Q: The target is a DUF4351 domain-containing protein from Nostocales, with this sequence: MQESVIYQDILQKGKQQEAFRFLMLQLNRRFGEIDASIIERIQVLSTEQLEVLGEESIDFSDISDLLTLLEQQESN

The starting binder is an antibody Fv, numbered sequentially along each chain: VH: QVQLVQSGAEVKKPGASVKVSCKAFGYNFLIYEIHWVRQAPGQGLEWVGWIFPKLGITNYAQKFQGRVTMTRDTSISTAYMELSRLRSDDTAVYYCARFNGRDHDLDIWGQGTMVTVSS VL: DIQMTQSPSSVSASVGDRVTIACRASESISDYLNWYQQRPGKAPQLLIYAASSLQSGVPSRFSGSGSGTDFTLTINSLQPEDFATYYCQQSHDLPFTFGGGTKLEIK

The predicted pose of the binder on its target:
């Protein structure tokens, strides 16, 4: 059975939510609690953008590295 | 002091719905996942799902998909779990628990809410 | 789903004994293994996280070990208040899954 447009939308939202949770777990492990305003900025990112942050977070030395990369992702 | 306080016991008939509340105290409710776990009488622990309060993002165990809804009211730091089309094997104590993302554990548990489904 | 197999299902022991409880995961969960204690009529309480890390306020007679698929909880010098059911739980993947529990009875 071919996938519907509604099913594809649910699937893409599911992928984005998984990427978000995975990134949050990585950040929590390294930095502890993440400020709610930063969470707002992360949650609106696409799956691809979240995966980029996840890959780069391995090399973060402090929170400013995350903020710099967030600004780059937000500028399209 | 950090704690989760749940609503009181419920008795329901098959086919009804139940909504259990879980109020958080002493920490930032918005940024910790709330997980729901149930325990049938004399049985082990079974994961039902979770909600991230800040964003309302949820994930449900497949067995409950379509019957469970998790919500929250951020203004009163309260999470909710609603289970519909109840049947006798839904009789259980329902717990909420806070997920600690740093340690990957459920570090604070509510006292539990007994839901009894009988005709 | 990752299945958690816990053994034994029950154990009877005396105050002062050493008790070991085993937990096996159906696939590697690294160190994302937690142990909970549940006293009769009470909610579960976190004892150990990350396979071997003791939660704050938990007595040092509790210890955990293991990585990958095989894990153990050890209680040294068993005390009367340790009468409870113990559950392992993996937090590596959703859905979270629990072992079947081990009921510890004090002789």
């Amino acid at each position: 059975m071919q996938e519907s447009v509604i099913y594809q939308d649910i699937l893409q939202k599911g992928k984005q939510q998984e990427a978000f949770r995975f990134l949050m777990l990585q950040l929590n492990r390294r930095f502890g609690e993440i400020d709610a305003s930063i969470i707002e900025r992360i949650q609106v990112l696409s799956t691809e953008q979240l995966e980029v942050l996840g890959e780069e977070s391995i090399d973060f030395s402090d929170i400013s590295d995350l903020l710099t990369l967030l600004e780059q992702q937000e500028s399209n | 002091q950090v704690q989760l306080v749940q609503s009181g016991a419920e008795v329901k008939k098959p086919g009804a719905s139940v909504k259990v509340s879980c109020k958080a105290f002493g920490y930032n409710f918005l940024i910790y996942e709330i997980h729901w776990v149930r325990q049938a009488p004399g049985q082990g622990l079974e994961w039902v799902g979770w909600i991230f309060p800040k964003l309302g993002i949820t994930n449900y165990a497949q067995k409950f998909q379509g019957r469970v809804t998790m919500t929250r009211d951020t203004s009163i730091s309260t999470a909710y779990m609603e289970l519909s089309r109840l049947r006798s094997d839904d009789t259980a104590v329902y717990y909420c628990a806070r997920f600690n993302g740093r340690d990957h554990d459920l570090d604070i548990w509510g006292q539990g809410t007994m839901v009894t489904v009988s005709s | 789903d990752i299945q958690m197999t816990q053994s034994p299902s029950s154990v009877s022991a005396s105050v002062g004994d050493r008790v070991t409880i085993a937990c096996r995961a159906s696939e590697s969960i690294s160190d994302y293994l937690n142990w909970y204690q549940q006293r009769p009529g009470k909610a579960p309480q976190l004892l150990i996280y990350a396979a071997s890390s003791l939660q704050s306020g938990v007595p040092s007679r509790f210890s955990g070990s293991g990585s990958g698929t095989d894990f153990t909880l050890t209680i040294n010098s068993l005390q009367p208040e340790d009468f409870a059911t113990y559950y392992c739980q993996q937090s590596h993947d959703l859905p979270f899954t629990f072992g079947g529990g081990t009921k510890l009875e004090i002789k």

What does the site look like?

A: All structures and outcomes here are computed, not measured. The site is mostly helical. Target F20, L25, A36 and I39 offer hydrophobic surface, alongside the polar Q17, N28 and Q43 and the charged R21, R29, E33 and E40. All three heavy-chain CDRs reach it, while the light chain meets the two arginines.

Q: The first round is light-chain L to V at position 94. The leucine rests against target R21. What happens?

A: Computed binding goes down. No reliable pose emerges, but valine may be too short to reach the arginine.

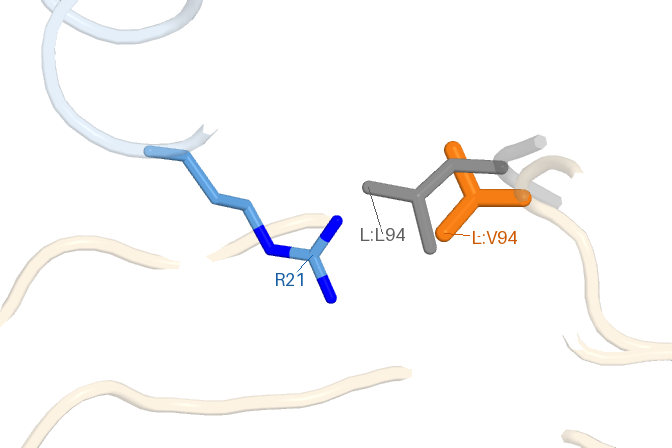
Light-chain L to V at position 94 beside target R21, with the old side chain gray, the new one orange and target residues blue. Throughout, dashed lines are the polar contacts of just the one model drawn; the text counts only contacts that most of the models share.

Q: What about light-chain L to Y at position 94, next to that same arginine?

A: Predicted affinity is lower, so leucine stays. The placement is uncertain, though a rigid ring may fit poorly where leucine sits.

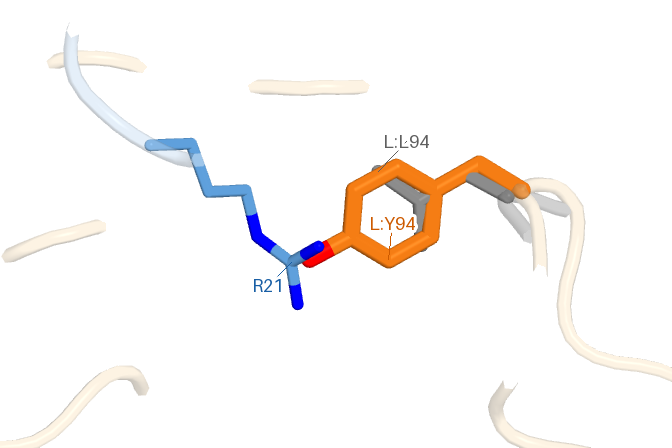
Light-chain L to Y at position 94 near target R21, overlaid on the earlier design's pose.

Q: Heavy-chain I31 touches target E33, A36 and I39. How does I to N at position 31 fare?

A: It lowers computed binding. There is no dependable structure, but a polar amide is plausibly a poor partner for the target's alanine and isoleucine.

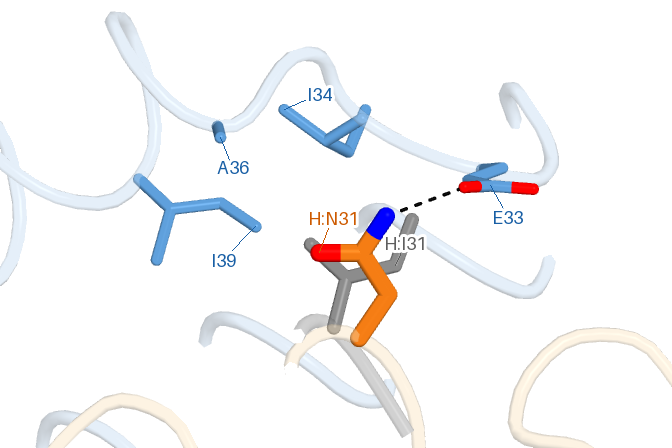
Heavy-chain I to N at position 31, with target E33, I34, A36 and I39.

Q: Heavy-chain F52 lies against target F20 and I39. What does F to V at position 52 do?

A: Predicted affinity is lower. The new contacts are unresolved; valine probably covers too little of this hydrophobic patch.

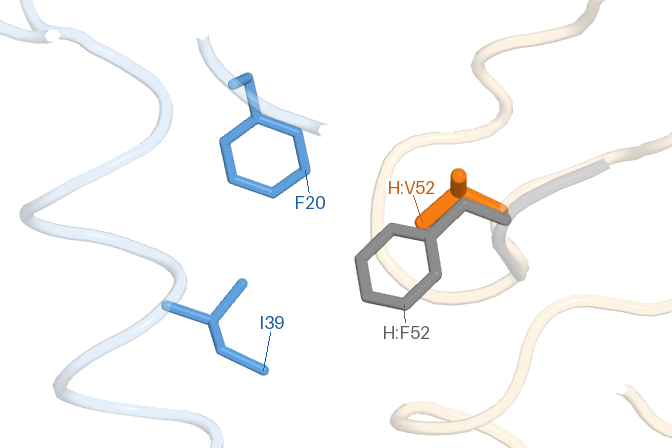
Heavy-chain F to V at position 52 near target F20 and I39, overlaid on the earlier design's pose.

Q: And heavy-chain F to M at position 52, facing the same pair?

A: Computed binding goes down here too, without a trustworthy pose. Methionine is long and hydrophobic, which suggests that the ring's flat shape matters as well.

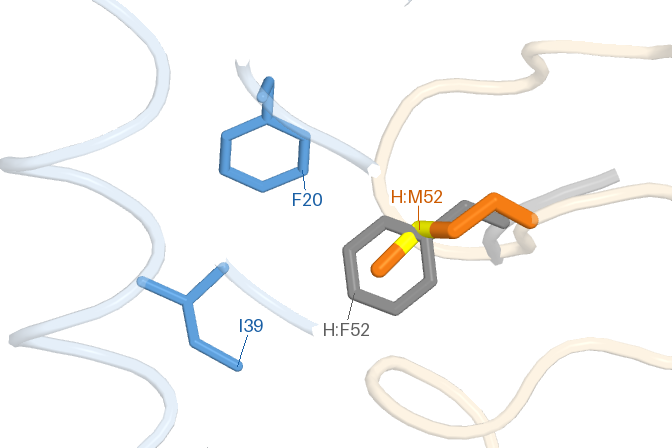
Heavy-chain F to M at position 52, with target F20 and I39.

Q: The next round pairs heavy-chain I to N at position 31 with light-chain F to Y at position 96. The isoleucine meets target E33, A36 and I39, while the phenylalanine only grazes target R21. What follows?

A: The pair has lower predicted affinity, and neither edit is kept. Its geometry is unclear. The asparagine is unfavorable alone and could explain the loss, so this says little about the tyrosine.

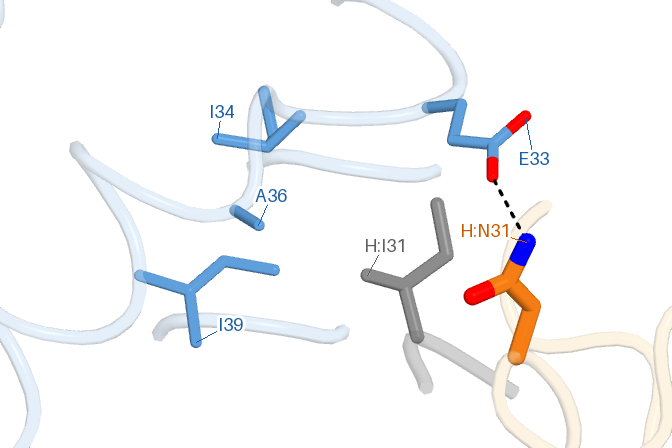
Heavy-chain I to N at position 31, beside target E33, I34, A36 and I39.

Q: Heavy-chain I57 contacts target Q17 and F20. What about I to F at position 57?

A: Computed binding goes up, and this becomes the working design. The phenylalanine touches the same residues, probably offering a broader face to the glutamine and an aromatic partner to target F20.

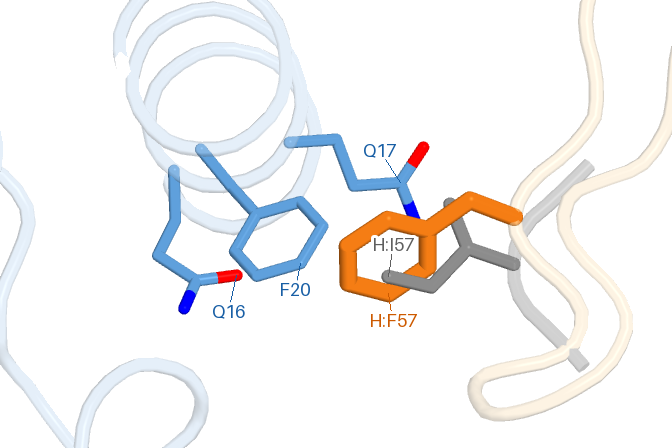
Heavy-chain I to F at position 57, with target Q16, Q17 and F20.

Q: On that background, how does heavy-chain F to I at position 52 do, replacing the ring against target F20 and I39?

A: Predicted affinity is much lower, and the binder cannot be placed with confidence. Together with valine and methionine, this suggests that hydrophobicity alone cannot replace the ring.

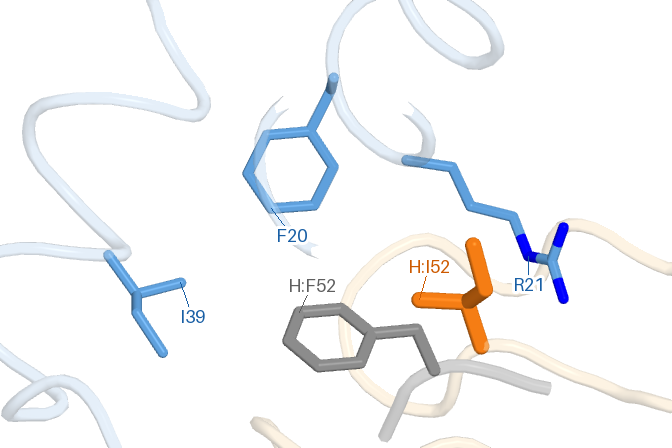
Heavy-chain F to I at position 52, with target F20, R21 and I39.

Q: Next is heavy-chain F to T at position 57, where the ring meets target Q17 and F20. What is the result?

A: Computed binding goes down sharply. No firm pose is available, but small, polar threonine presumably gives up much of the packing. The predictions here favor phenylalanine over both isoleucine and threonine.

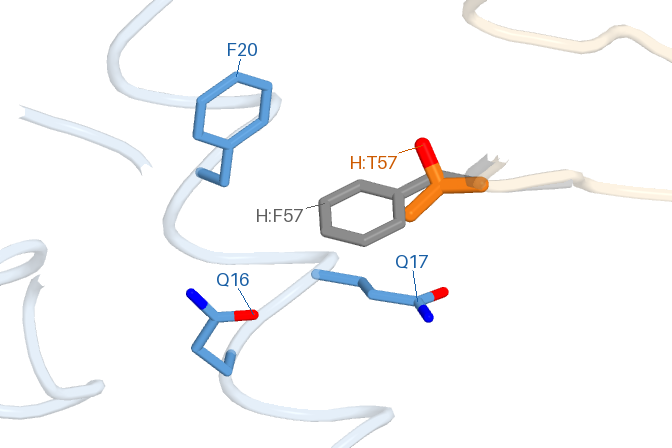
Heavy-chain F to T at position 57 near target Q16, Q17 and F20, overlaid on the earlier design's pose.

Q: Heavy-chain L55 leans on target F20 and Q43. What comes of L to A at position 55?

A: Predicted affinity is higher, and alanine joins the working design. It touches only target Q43, but heavy-chain F57 now reaches that glutamine too, and the backbone of heavy-chain T58 hydrogen-bonds to target Q17. Less bulk may let the loop settle better against the target.

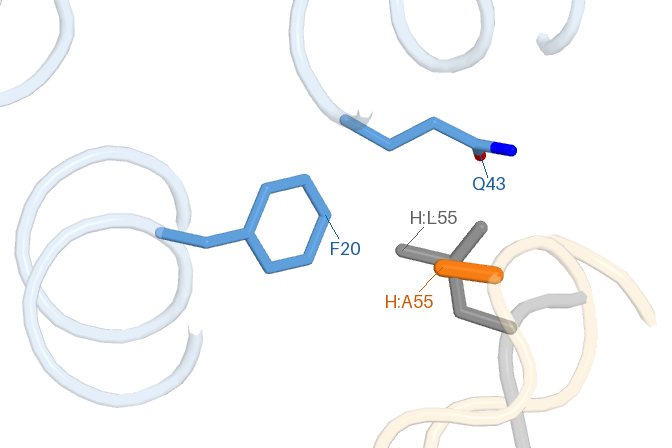
Heavy-chain L to A at position 55, with target F20 and Q43.

Q: Now come two heavy-chain edits, I to R at position 31 and K to I at position 54. The old isoleucine covers target E33, A36 and I39, and the lysine lies along target I39 and E40, forming a salt bridge with the latter. How do they fare?

A: Computed binding goes down a long way, so both are dropped. Arginine might seem a match for target E33, but it may suit the adjacent hydrophobic surface badly. With paired edits and no credible pose, the cause stays open.

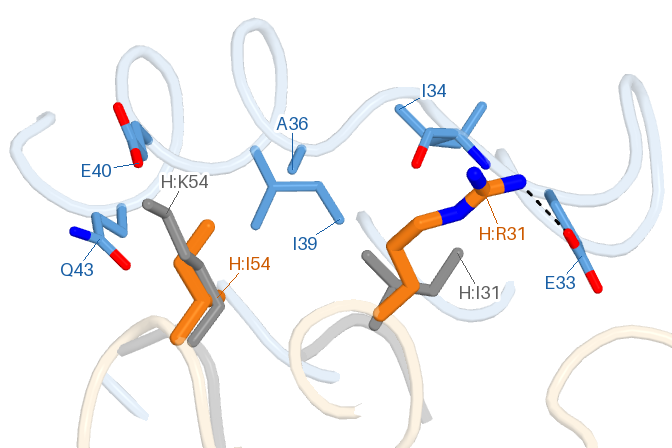
Heavy-chain I to R at position 31 and K to I at position 54, with target E33, A36, I39 and E40.

Q: What about heavy-chain I to Q at position 31 with heavy-chain F to I at position 57? Position 31 has the same contacts as before, and the ring touches target Q17, F20 and Q43.

A: The result is far lower predicted affinity, with no settled structure. Isoleucine at 57 undoes an earlier gain, and the polar glutamine may add to the cost.

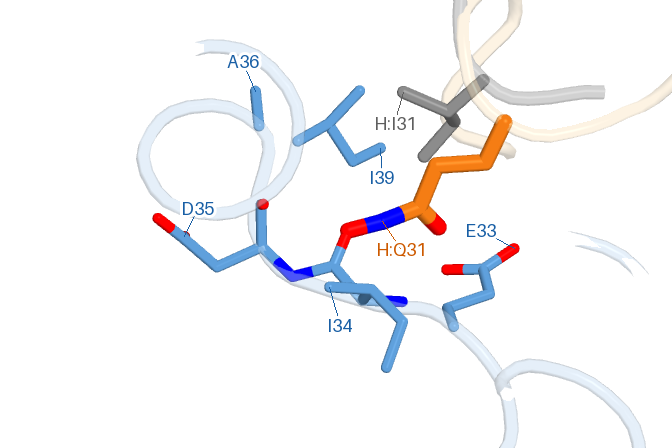
Heavy-chain I to Q at position 31, with target E33, I34, D35, A36 and I39.

Q: Heavy-chain Y32 touches and hydrogen-bonds to target E33, while heavy-chain E33 lies against target R21 in a salt bridge. What happens with Y to N at position 32 and E to D at position 33?

A: Computed binding goes down steeply. The contacts cannot be assigned, but both replacements are shorter and may fail to reach their partners. Either could be responsible.

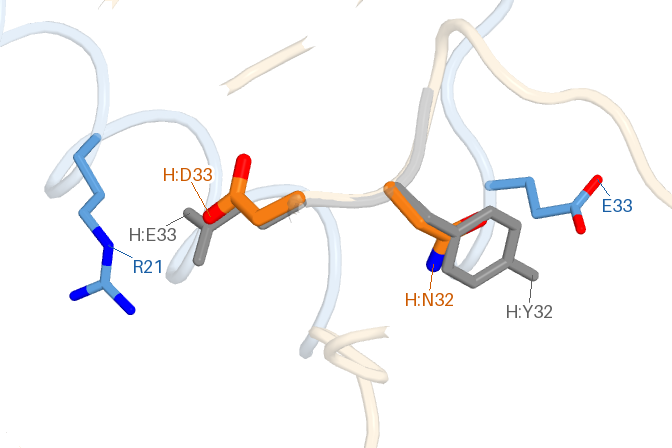
Heavy-chain Y to N at position 32 and E to D at position 33 near target R21 and E33, overlaid on the earlier design's pose.

Q: How about light-chain L to D at position 94, where leucine still rests on target R21?

A: Predicted affinity is about the same, and the working design keeps leucine. Aspartate forms a salt bridge with target R21, heavy-chain R102 gains contact with target G32, and light-chain Y32 with target R29. Meanwhile, heavy-chain E33 loses its packing against target R21, heavy-chain F57 leaves target Q43, and heavy-chain T58 loses its hydrogen bond. The gains and losses may cancel.

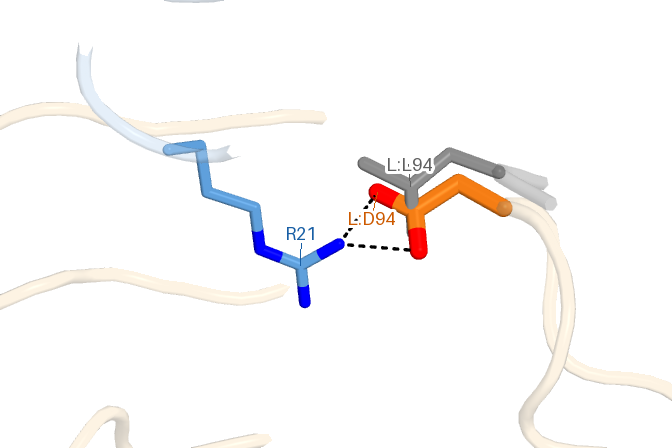
Light-chain L to D at position 94, with target R21.

Q: Another round combines heavy-chain I to N at position 31 and K to L at position 54. These replace the isoleucine on target E33, A36 and I39 and the lysine on target I39 and E40. What is predicted?

A: Computed binding goes down markedly. The asparagine touches target E33 and hydrogen-bonds to it and to the backbone of target I34, but leaves A36 and I39. The leucine meets target A36, I39 and E40, with no salt bridge. The backbone of heavy-chain A55 gains a hydrogen bond to target Q43, while heavy-chain T58 loses its own and heavy-chain Y32 stops packing against target E33. New hydrogen bonds may not repay the lost packing, though this round does not separate the edits.

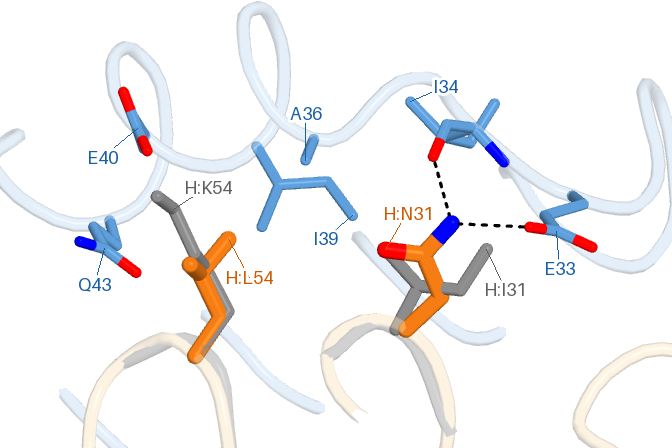
Heavy-chain I to N at position 31 and K to L at position 54, with target E33, I34, A36, I39 and E40.

Q: And heavy-chain K to I at position 54 with light-chain F to Y at position 96? The lysine touches target I39 and pairs with E40, and the phenylalanine just brushes target R21.

A: Predicted affinity is higher, and both enter the working design. Isoleucine sits against target A36, I39 and E40, and tyrosine hydrogen-bonds to target R21. The contact of heavy-chain F57 with target Q43 and the hydrogen bond from heavy-chain T58 are lost. Added hydrophobic cover, the new hydroxyl or both may outweigh these losses and the missing salt bridge.

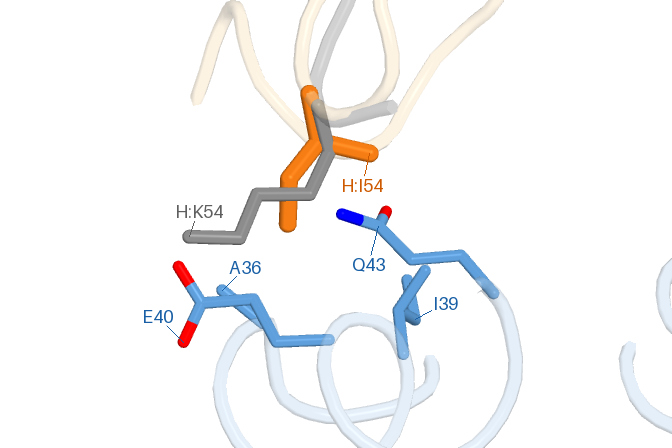
Heavy-chain K to I at position 54, with target A36, I39, E40 and Q43.

Q: With those in place, what does heavy-chain I to N at position 31 do? The isoleucine still contacts target E33, A36 and I39.

A: Computed binding goes down greatly, so isoleucine stays. Asparagine touches and hydrogen-bonds to target E33 but gives up A36 and I39. As this is the only edit, the lost hydrophobic contact is the likely cause.

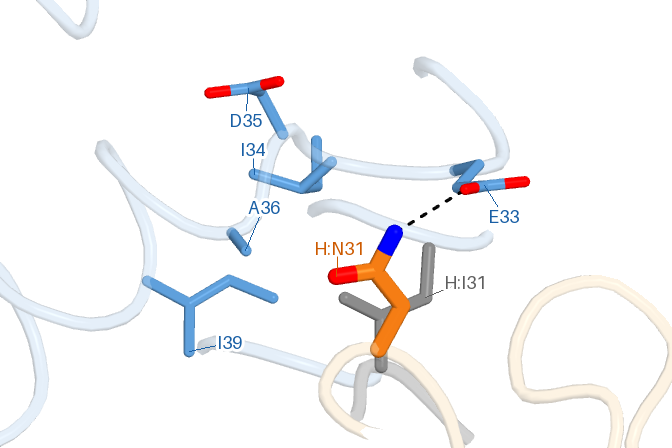
Heavy-chain I to N at position 31, with target E33, I34, D35, A36 and I39.

Q: Which design comes out best overall?

A: It is the one carrying heavy-chain I54, A55 and F57 and light-chain Y96, with a confidently modelled interface and far higher predicted affinity than the start: VH: QVQLVQSGAEVKKPGASVKVSCKAFGYNFLIYEIHWVRQAPGQGLEWVGWIFPIAGFTNYAQKFQGRVTMTRDTSISTAYMELSRLRSDDTAVYYCARFNGRDHDLDIWGQGTMVTVSS VL: DIQMTQSPSSVSASVGDRVTIACRASESISDYLNWYQQRPGKAPQLLIYAASSLQSGVPSRFSGSGSGTDFTLTINSLQPEDFATYYCQQSHDLPYTFGGGTKLEIK

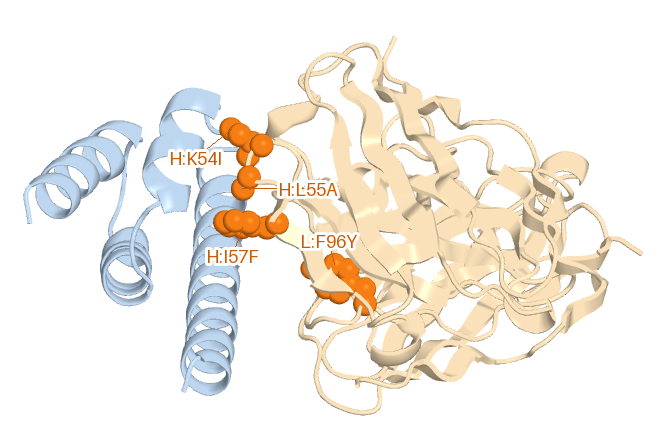
The whole final complex, with the target pale blue, the binder pale orange and side chains that differ from the start as orange spheres.

Q: So what does this target want from a binder?

A: The predictions favor well-fitted hydrophobic cover over target F20, A36 and I39: isoleucine at heavy-chain 31 and phenylalanine at heavy-chain 52 and 57, with a small residue at 55 between the rings. They also favor heavy-chain I54 together with light-chain Y96, whose separate effects are unknown.

Around that patch, the best model surrounds target R21 with heavy-chain E33 and W50 and light-chain L94 and Y96. Heavy-chain Y32 hydrogen-bonds to target E33, and light-chain Y32 to target R29. Heavy-chain F99, R102 and H104 cover target L25, N28 and R29, though no round varies them.

The predictions argue against polar replacements at heavy-chain 31, non-aromatic ones at heavy-chain 52 and 57, and shortening heavy-chain 32 and 33 together. At light-chain 94, they disfavor valine and tyrosine, while aspartate merely matches leucine. An extra hydrogen bond or salt bridge does not assure higher predicted affinity when it costs existing packing.